# Shaping a minibinder for the LexA repressor DNA-binding domain-containing protein

A helix rich in alanine and serine offers a partner few large side chains to grip. That was the problem posed by this site on a bacterial LexA repressor DNA-binding domain-containing protein, where such a helix lay beside loops of mixed polar and hydrophobic character.

Target sequence: MDKYERASQAWAVLAWAARHRQTLTYQHLGQATGMHPAGIGMILDPIQDYCRDRNLPPLTVLVVQKDTGLPSSGFTAAQAVQTASDQAKVFSFDWLSYGNPQVQGLRDRAVPVIEEVPGPVS

Starting minibinder, 77 residues: MTFKELVDELAERVRELIREGIITAEDVGELKAMADEGERLARKEGVKPDDEEYMLMMNLLRILRRFVEKEEREARQ

Folding the sequences together gives this model.
């Protein structure tokens, strides 16, 4: 199973977590996807890029370190508040109605498709 | 003070505490008081738990609680 197939599985897990207003640690996501936690960052990158390219809430912000409750990207004051704000946007978006991207969509994230996605929260 | 103004103030306080890296018992008391006031304002204004601003308040408090727990753990050496 390649990185994009793994990313597709992770998306489904994160969408479920978003619906239930939950965050996940790297270890919990690894257990859910059958991956070692050290490899989780690699499968989150396609998801992060996909969301950025399509102006979706940054779904990967739900994956946090156990000790800090913050993503692996840092522990600065500005990043902490931005994380809280981004998580609120992720929780407010209707991921179920949006649907899960196909594996090929995650693979092609670098090819922009100019398509307006309906707003997640008003 | 509105609920949104309280949440904005809480966000600023989070930035200050994390930037300074020192959290005292007085700070913990202040944060608890802000959380209580936030719940009161939410009830008064009809802000529901599924509102984005309410979720922002709860996420800010969760991050602060973990930061306090980390500082307390390190201080108990």
């Amino acid at each position: 199973m390649d990185k994009y197939e793994r990313a597709s599985q992770a998306w489904a897990v994160l969408a479920w977590a978003a619906r239930h207003r939950q965050t996940l640690t790297y270890q919990h996501l690894g257990q859910a996807t059958g991956m070692h936690p050290a490899g989780i960052g690699m499968i989150l990158d396609p998801i992060q890029d996909y969301c950025r390219d399509r102006n979706l809430p940054p779904l990967t912000v739900l994956v946090v370190q156990k000790d800090t409750g913050l993503p692996s990207s840092g522990f600065t004051a500005a990043q902490a508040v931005q994380t809280a704000s981004d998580q609120a946007k992720v929780f407010s978006f209707d991921w179920l109605s949006y649907g899960n991207p196909q594996v090929q969509g995650l693979r092609d994230r670098a090819v922009p498709v100019i398509e307006e996605v309906p707003g997640p929260v008003s | 003070m509105t609920f949104k103004e309280l949440v904005d103030e809480l966000a600023e306080r989070v930035r200050e505490l994390i930037r300074e890296g020192i959290i005292t018992a007085e700070d913990v008391g202040e944060l608890k008081a802000m959380a209580d006031e936030g719940e009161r304002l939410a009830r008064k204004e009809g802000v529901k738990p599924d509102d984005e601003e309410y979720m922002l308040m709860m996420n800010l408090l969760r991050i602060l609680r973990r930061f306090v727990e980390k500082e307390e753990r390190e201080a108990r050496q």

None of these binders was made or assayed, and all structures and binding effects were computed. The starting binder met the target mainly through its first and third helices. Each mutant carried one edit to the binder and was compared with the reference, the best design up to that point.

## 1. Threonine in place of Arg62

With threonine in place of Arg62, predicted affinity was about the same. The arginine, on helix 3, had formed a hydrogen bond to target Gln87, whereas the shorter threonine made no lasting contact. That bond appeared to contribute little, and the starting design remained the reference.

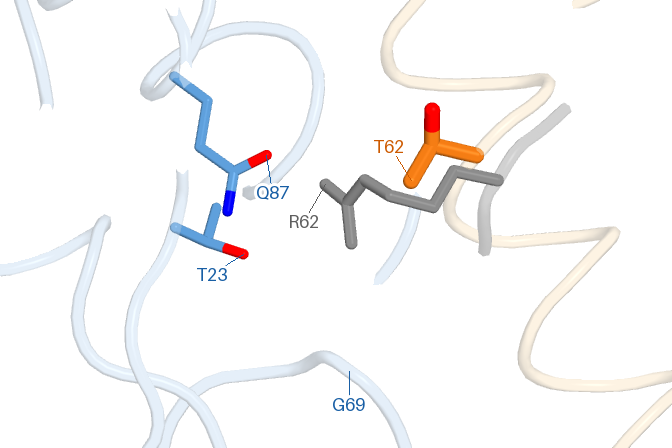
Threonine (new, orange) in place of Arg62 (old, gray), with target Thr23, Gly69 and Gln87 in blue. Only one of the repeated predictions is pictured each time, with dashes for its possible hydrogen bonds; the text follows the consensus of the predictions, so the two can differ.

## 2. Aspartate in place of Glu52

Aspartate in place of Glu52 ranked lower and was not kept. The glutamate, on helix 3, had rested against target Ala88 and Lys89, but the mutant could not be placed reliably on the target. Aspartate retains the charge on a chain one carbon shorter, so reach may have mattered.

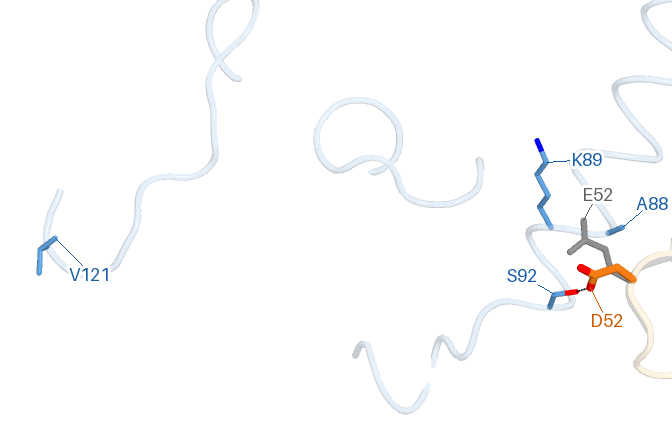
Aspartate in place of Glu52, with target Ala88, Lys89 and Ser92.

## 3. Lysine in place of Arg73

Lysine in place of Arg73 left the ranking essentially unchanged. This helix 3 arginine had only grazed target Asp67, and lysine found no steady partner. Binder Phe67 also lost contact with target Phe75, at no evident cost. Arg73 stayed.

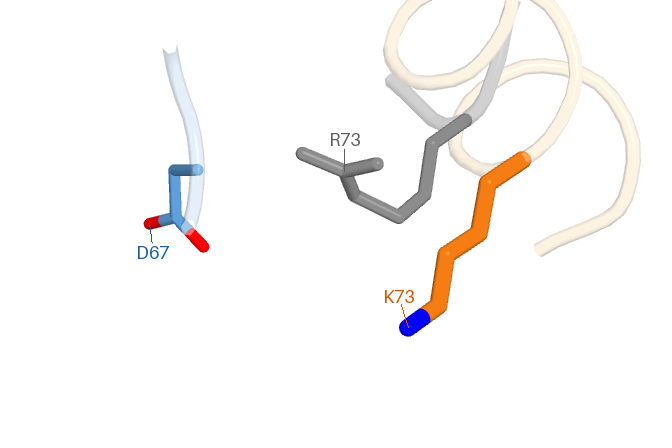
Lysine in place of Arg73, with target Asp67.

## 4. Tryptophan in place of Ile63

Tryptophan in place of Ile63 was predicted to destabilize the complex severely. The isoleucine, on helix 3, had fitted against target Leu70, Ala80 and Ala84. No trustworthy arrangement emerged for the mutant, plausibly because the indole ring was too bulky for that space. Isoleucine was retained.

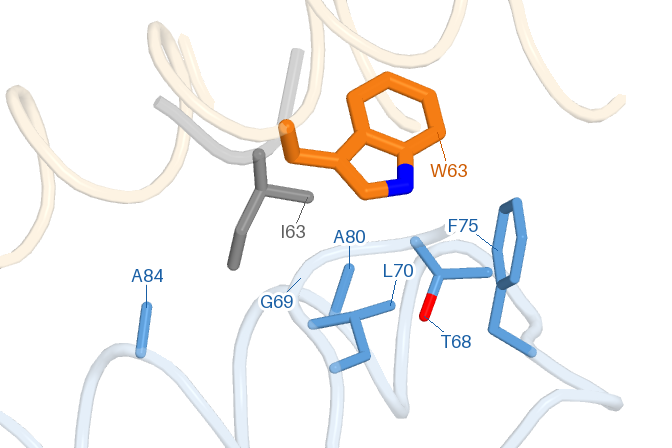
Tryptophan in place of Ile63, with target Leu70, Phe75, Ala80 and Ala84.

## 5. Threonine in place of Leu56

Threonine in place of Leu56 increased predicted affinity, and this mutant became the reference. Both side chains lay against target Ala84 and Ser85. Further along helix 3, binder Leu60 gained target Ala80, while binder Ile63 exchanged that alanine for target Phe75 and Thr83. The benefit may have come from this resettling of the helix.

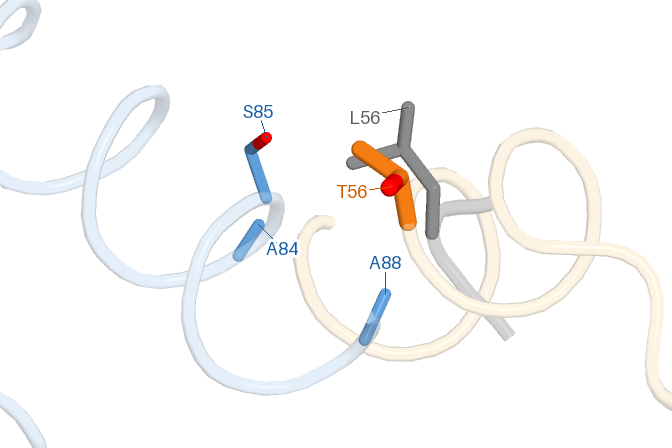
Threonine in place of Leu56, with target Ala84, Ser85 and Ala88.

## 6. Asparagine in place of Arg62

The mutant with asparagine in place of Arg62 ranked level with the reference and was set aside. The hydrogen bond to target Gln87 disappeared, as did the contact of binder Arg66 with target Gly69. As with threonine, losing the arginine's length and charge seemed to matter little.

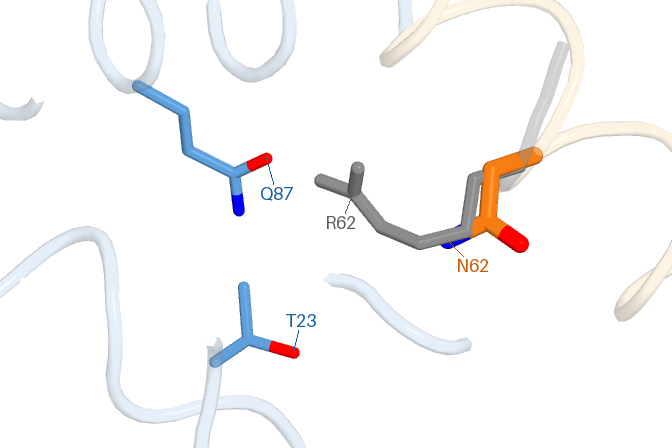
Asparagine in place of Arg62, with target Thr23 and Gln87.

## 7. Methionine in place of Phe67

Methionine in place of Phe67 made no appreciable difference to predicted affinity and was not adopted. The helix 3 ring had leaned on target Phe75, but methionine held no consistent contact. Binder Ile63 and Leu64 also lost that target residue, while binder Arg66 gained target Thr68. The aromatic pairing looked dispensable.

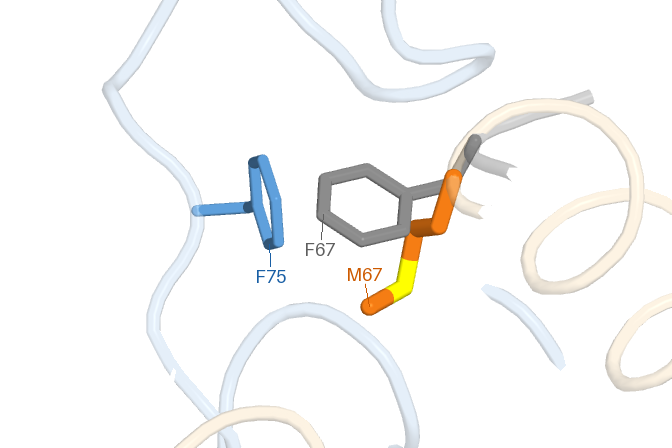
Methionine in place of Phe67, with target Phe75.

## 8. Leucine in place of Phe67

Leucine in place of Phe67 ranked higher and joined Thr56 in the reference. Leucine only brushed target Phe75, where the ring had packed, and binder Arg66 and Lys70 both gained target Thr68. Binder Thr56, Leu60 and Ile63 lost target Ser85, Ala80 and Phe75, respectively. A compact side chain may have eased the approach to the target loop, although these mixed changes did not clearly explain the gain.

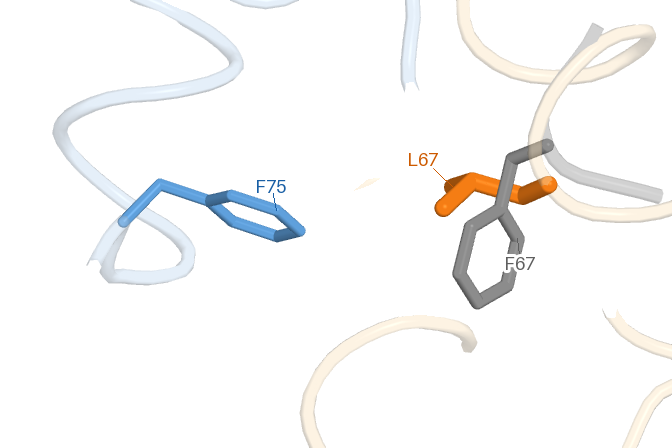
Leucine in place of Phe67, with target Phe75.

## 9. Glutamine in place of Glu52

With glutamine in place of Glu52, predicted affinity decreased sharply, so glutamate stayed. The mutant's position on the target was too uncertain to assign contacts. Glutamine has glutamate's length without its charge, which suggested that attraction to target Lys89 mattered. Together with the aspartate result, this pointed to a need for both charge and reach.

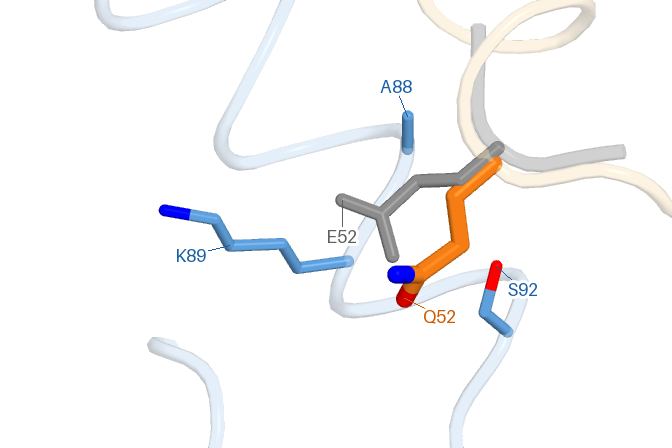
Glutamine in place of Glu52, overlaid on the earlier design's pose, with target Ala88, Lys89 and Ser92.

## 10. Glutamate in place of Ile63

Glutamate in place of Ile63 ranked far lower and was dropped. Isoleucine had covered target Leu70 and Ala84, while the mutant had no dependable binding geometry. Burying a carboxylate among nonpolar groups is costly, so this position probably required hydrophobicity as well as moderate size.

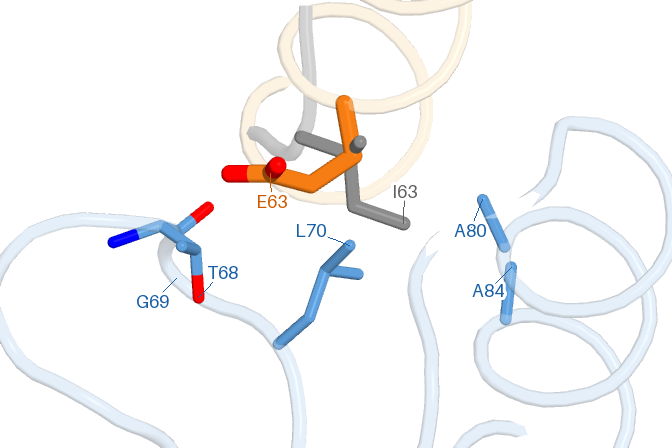
Glutamate in place of Ile63, with target Leu70, Ala80 and Ala84.

## 11. Alanine in place of Ile18

Alanine in place of Ile18 was predicted to stabilize the complex greatly, and it was carried forward with Thr56 and Leu67. Like isoleucine, this helix 1 alanine touched target Ala77, which binder Ile23 now reached too. Binder Thr56 and Leu60 regained target Ser85 and Ala80, respectively.

In exchange, binder Arg15 left target Ala77, binder Ile63 left target Leu70, and the backbone of binder Pro49 lost its hydrogen bond to target Arg21. One reasonable inference was that isoleucine had propped the surfaces apart and a methyl group let them settle together.

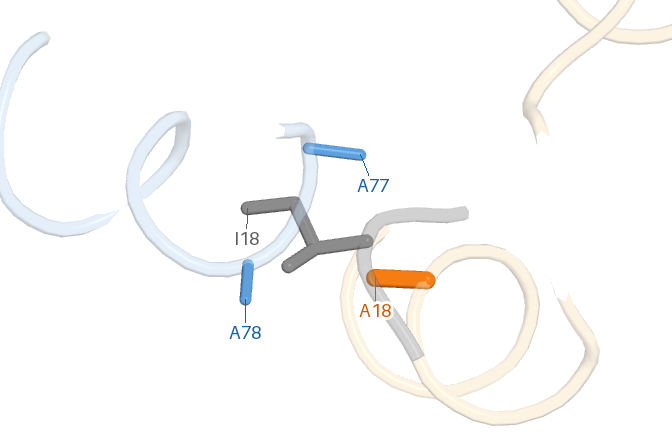
Alanine in place of Ile18, with the old binder overlaid on the new pose beside target Ala77 and Ala78.

## 12. Arginine in place of Ala11

Arginine in place of Ala11 ranked about even with the reference, which kept alanine. Either residue on helix 1 contacted target Val81, and binder Arg73 added a hydrogen bond to the backbone of target Asp67. The position apparently had room for a long, flexible side chain without profiting from it.

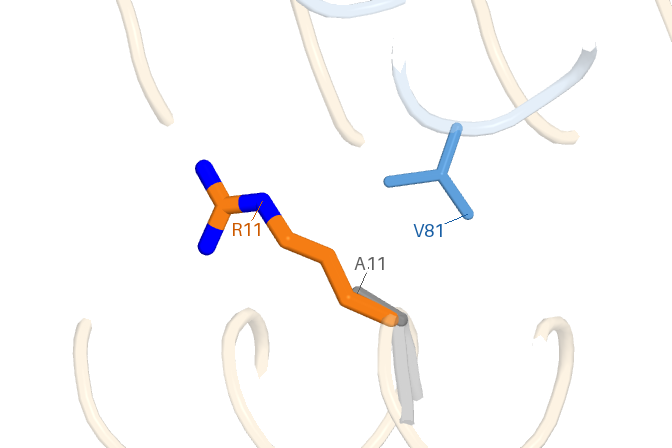
Arginine in place of Ala11, with target Val81.

## 13. Tryptophan in place of Ile23

Tryptophan in place of Ile23 caused a large decrease in predicted affinity and was discarded. This loop position still met target Ala77, and binder Ala18, Ile63 and Arg66 gained target Ala78, Leu70 and Thr68, respectively. However, binder Ile63 lost target Phe75, and binder Arg66 lost both its packing against target Gly69 and its hydrogen bond to that residue's backbone. The large ring may have levered the binder into a poorer fit.

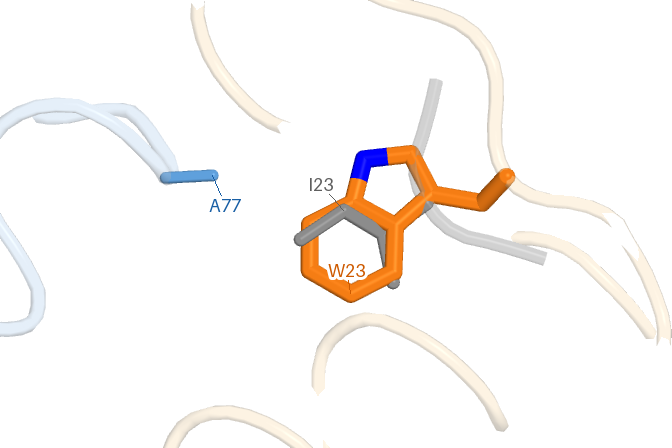
Tryptophan in place of Ile23, with the old binder overlaid on the new pose beside target Ala77.

## 14. Methionine in place of Lys70

Methionine in place of Lys70 was predicted neither to stabilize nor to destabilize the complex, and lysine remained. Both helix 3 side chains lay along target Thr68 and Leu70, suggesting that this contact used lysine's hydrocarbon stem more than its charge.

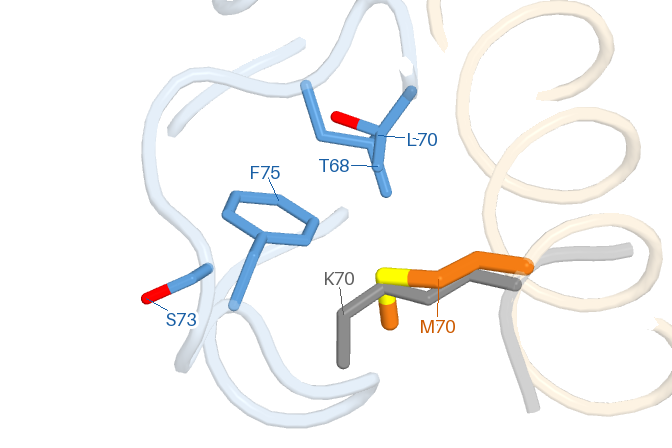
Methionine in place of Lys70, with target Thr68, Leu70, Ser73 and Phe75.

## 15. Lysine in place of Arg62

With lysine in place of Arg62, the ranking held steady and the reference stood. By now the arginine only skimmed target Gln87, and lysine made no persistent contact. With or without a positive charge, this position appeared peripheral.

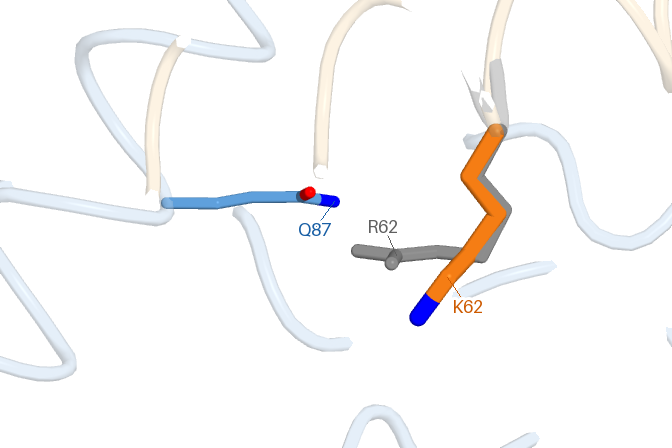
Lysine in place of Arg62, with target Gln87.

## 16. Glutamine in place of Asn59

Glutamine in place of Asn59 gave similar predicted affinity and was not taken forward. The helix 3 asparagine had touched target Ala84 and hydrogen-bonded to its backbone. The longer amide kept that packing, reached target Phe91 and bonded to target Gln87 instead, in what seemed an even trade.

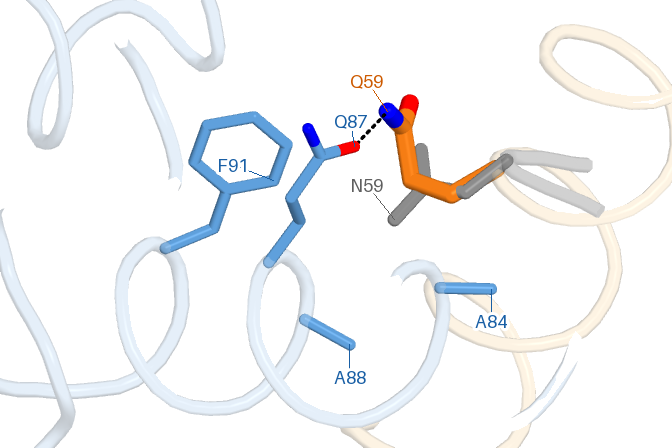
Glutamine in place of Asn59, with target Ala84, Gln87 and Phe91.

## 17. Phenylalanine in place of Thr56

Phenylalanine in place of Thr56 ranked alongside the reference, so threonine stayed. The ring kept target Ala84 and Ser85 and added target Val81, which binder Ala11 lost. Binder Glu52 gained target Ser92. Tolerance of so large a residue argued against small size alone as the reason for threonine's earlier advantage over leucine.

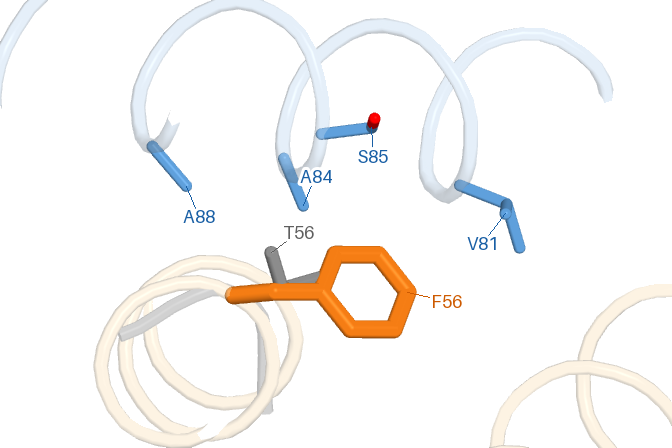
Phenylalanine in place of Thr56, with target Val81, Ala84 and Ser85.

## 18. Leucine in place of Met55

Leucine in place of Met55 left predicted affinity much as it was, and methionine was kept. From helix 3, methionine had spanned target Arg21, Ala88, Phe91 and Ser92, of which leucine retained only the alanine. Binder Asn59 picked up target Phe91, which may have compensated, or the lost contacts may have been worth little.

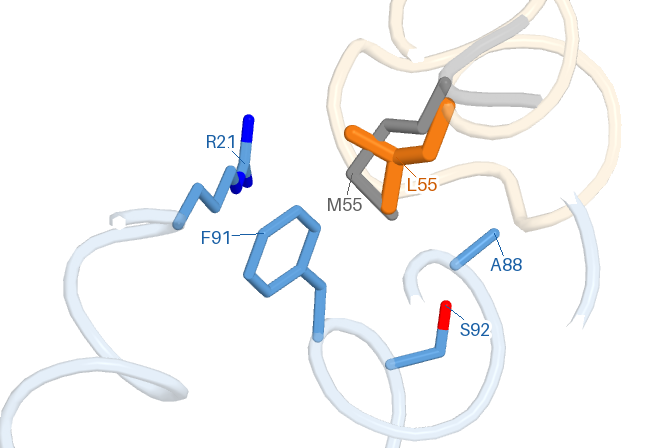
Leucine in place of Met55, with target Arg21, Ala88, Phe91 and Ser92.

## The resulting design and the target's preferences

The best design was mutant 11, which combined alanine in place of Ile18, threonine in place of Leu56 and leucine in place of Phe67. It ranked far higher than the start, and its interface was modelled with confidence.

Final sequence: MTFKELVDELAERVRELAREGIITAEDVGELKAMADEGERLARKEGVKPDDEEYMTMMNLLRILRRLVEKEEREARQ

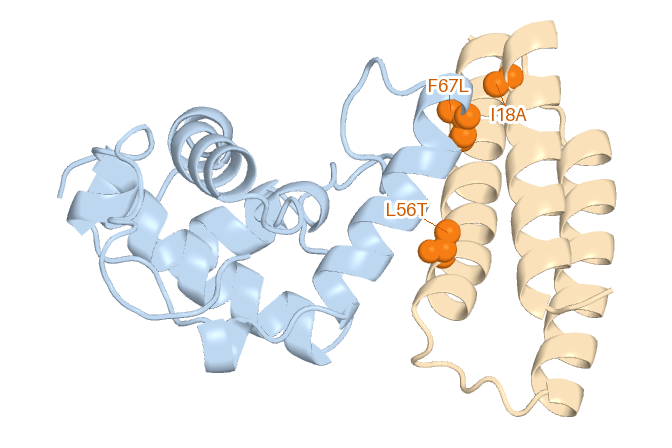
The whole final complex, with the target pale blue, the binder pale orange and side chains that differ from the start as orange spheres.

Binder helix 3 carried most of the interface. Its Glu52, Met55, Thr56, Asn59, Leu60 and Ile63 followed the target helix from Ser92 back to Ala80, while binder Arg66, Leu67 and Lys70 met the target loop around Leu70. Binder Ala11, Val14 and Arg15 gathered around target Val81, and binder Ala18 and Ile23 covered target Ala77.

On the binder, the predictions favored a small residue at 18, moderately sized aliphatic side chains at 23, 63 and 67, and glutamate at 52. Threonine was preferred to leucine at 56, although phenylalanine later matched it. Positions 11, 55, 59, 62, 70 and 73 tolerated the replacements tried. The predictions disfavored tryptophan at 23 or 63, a negative charge at 63, and shortening or neutralizing Glu52. Overall, they seemed to reward a close fit around the target's small side chains more than added bulk or extra hydrogen bonds.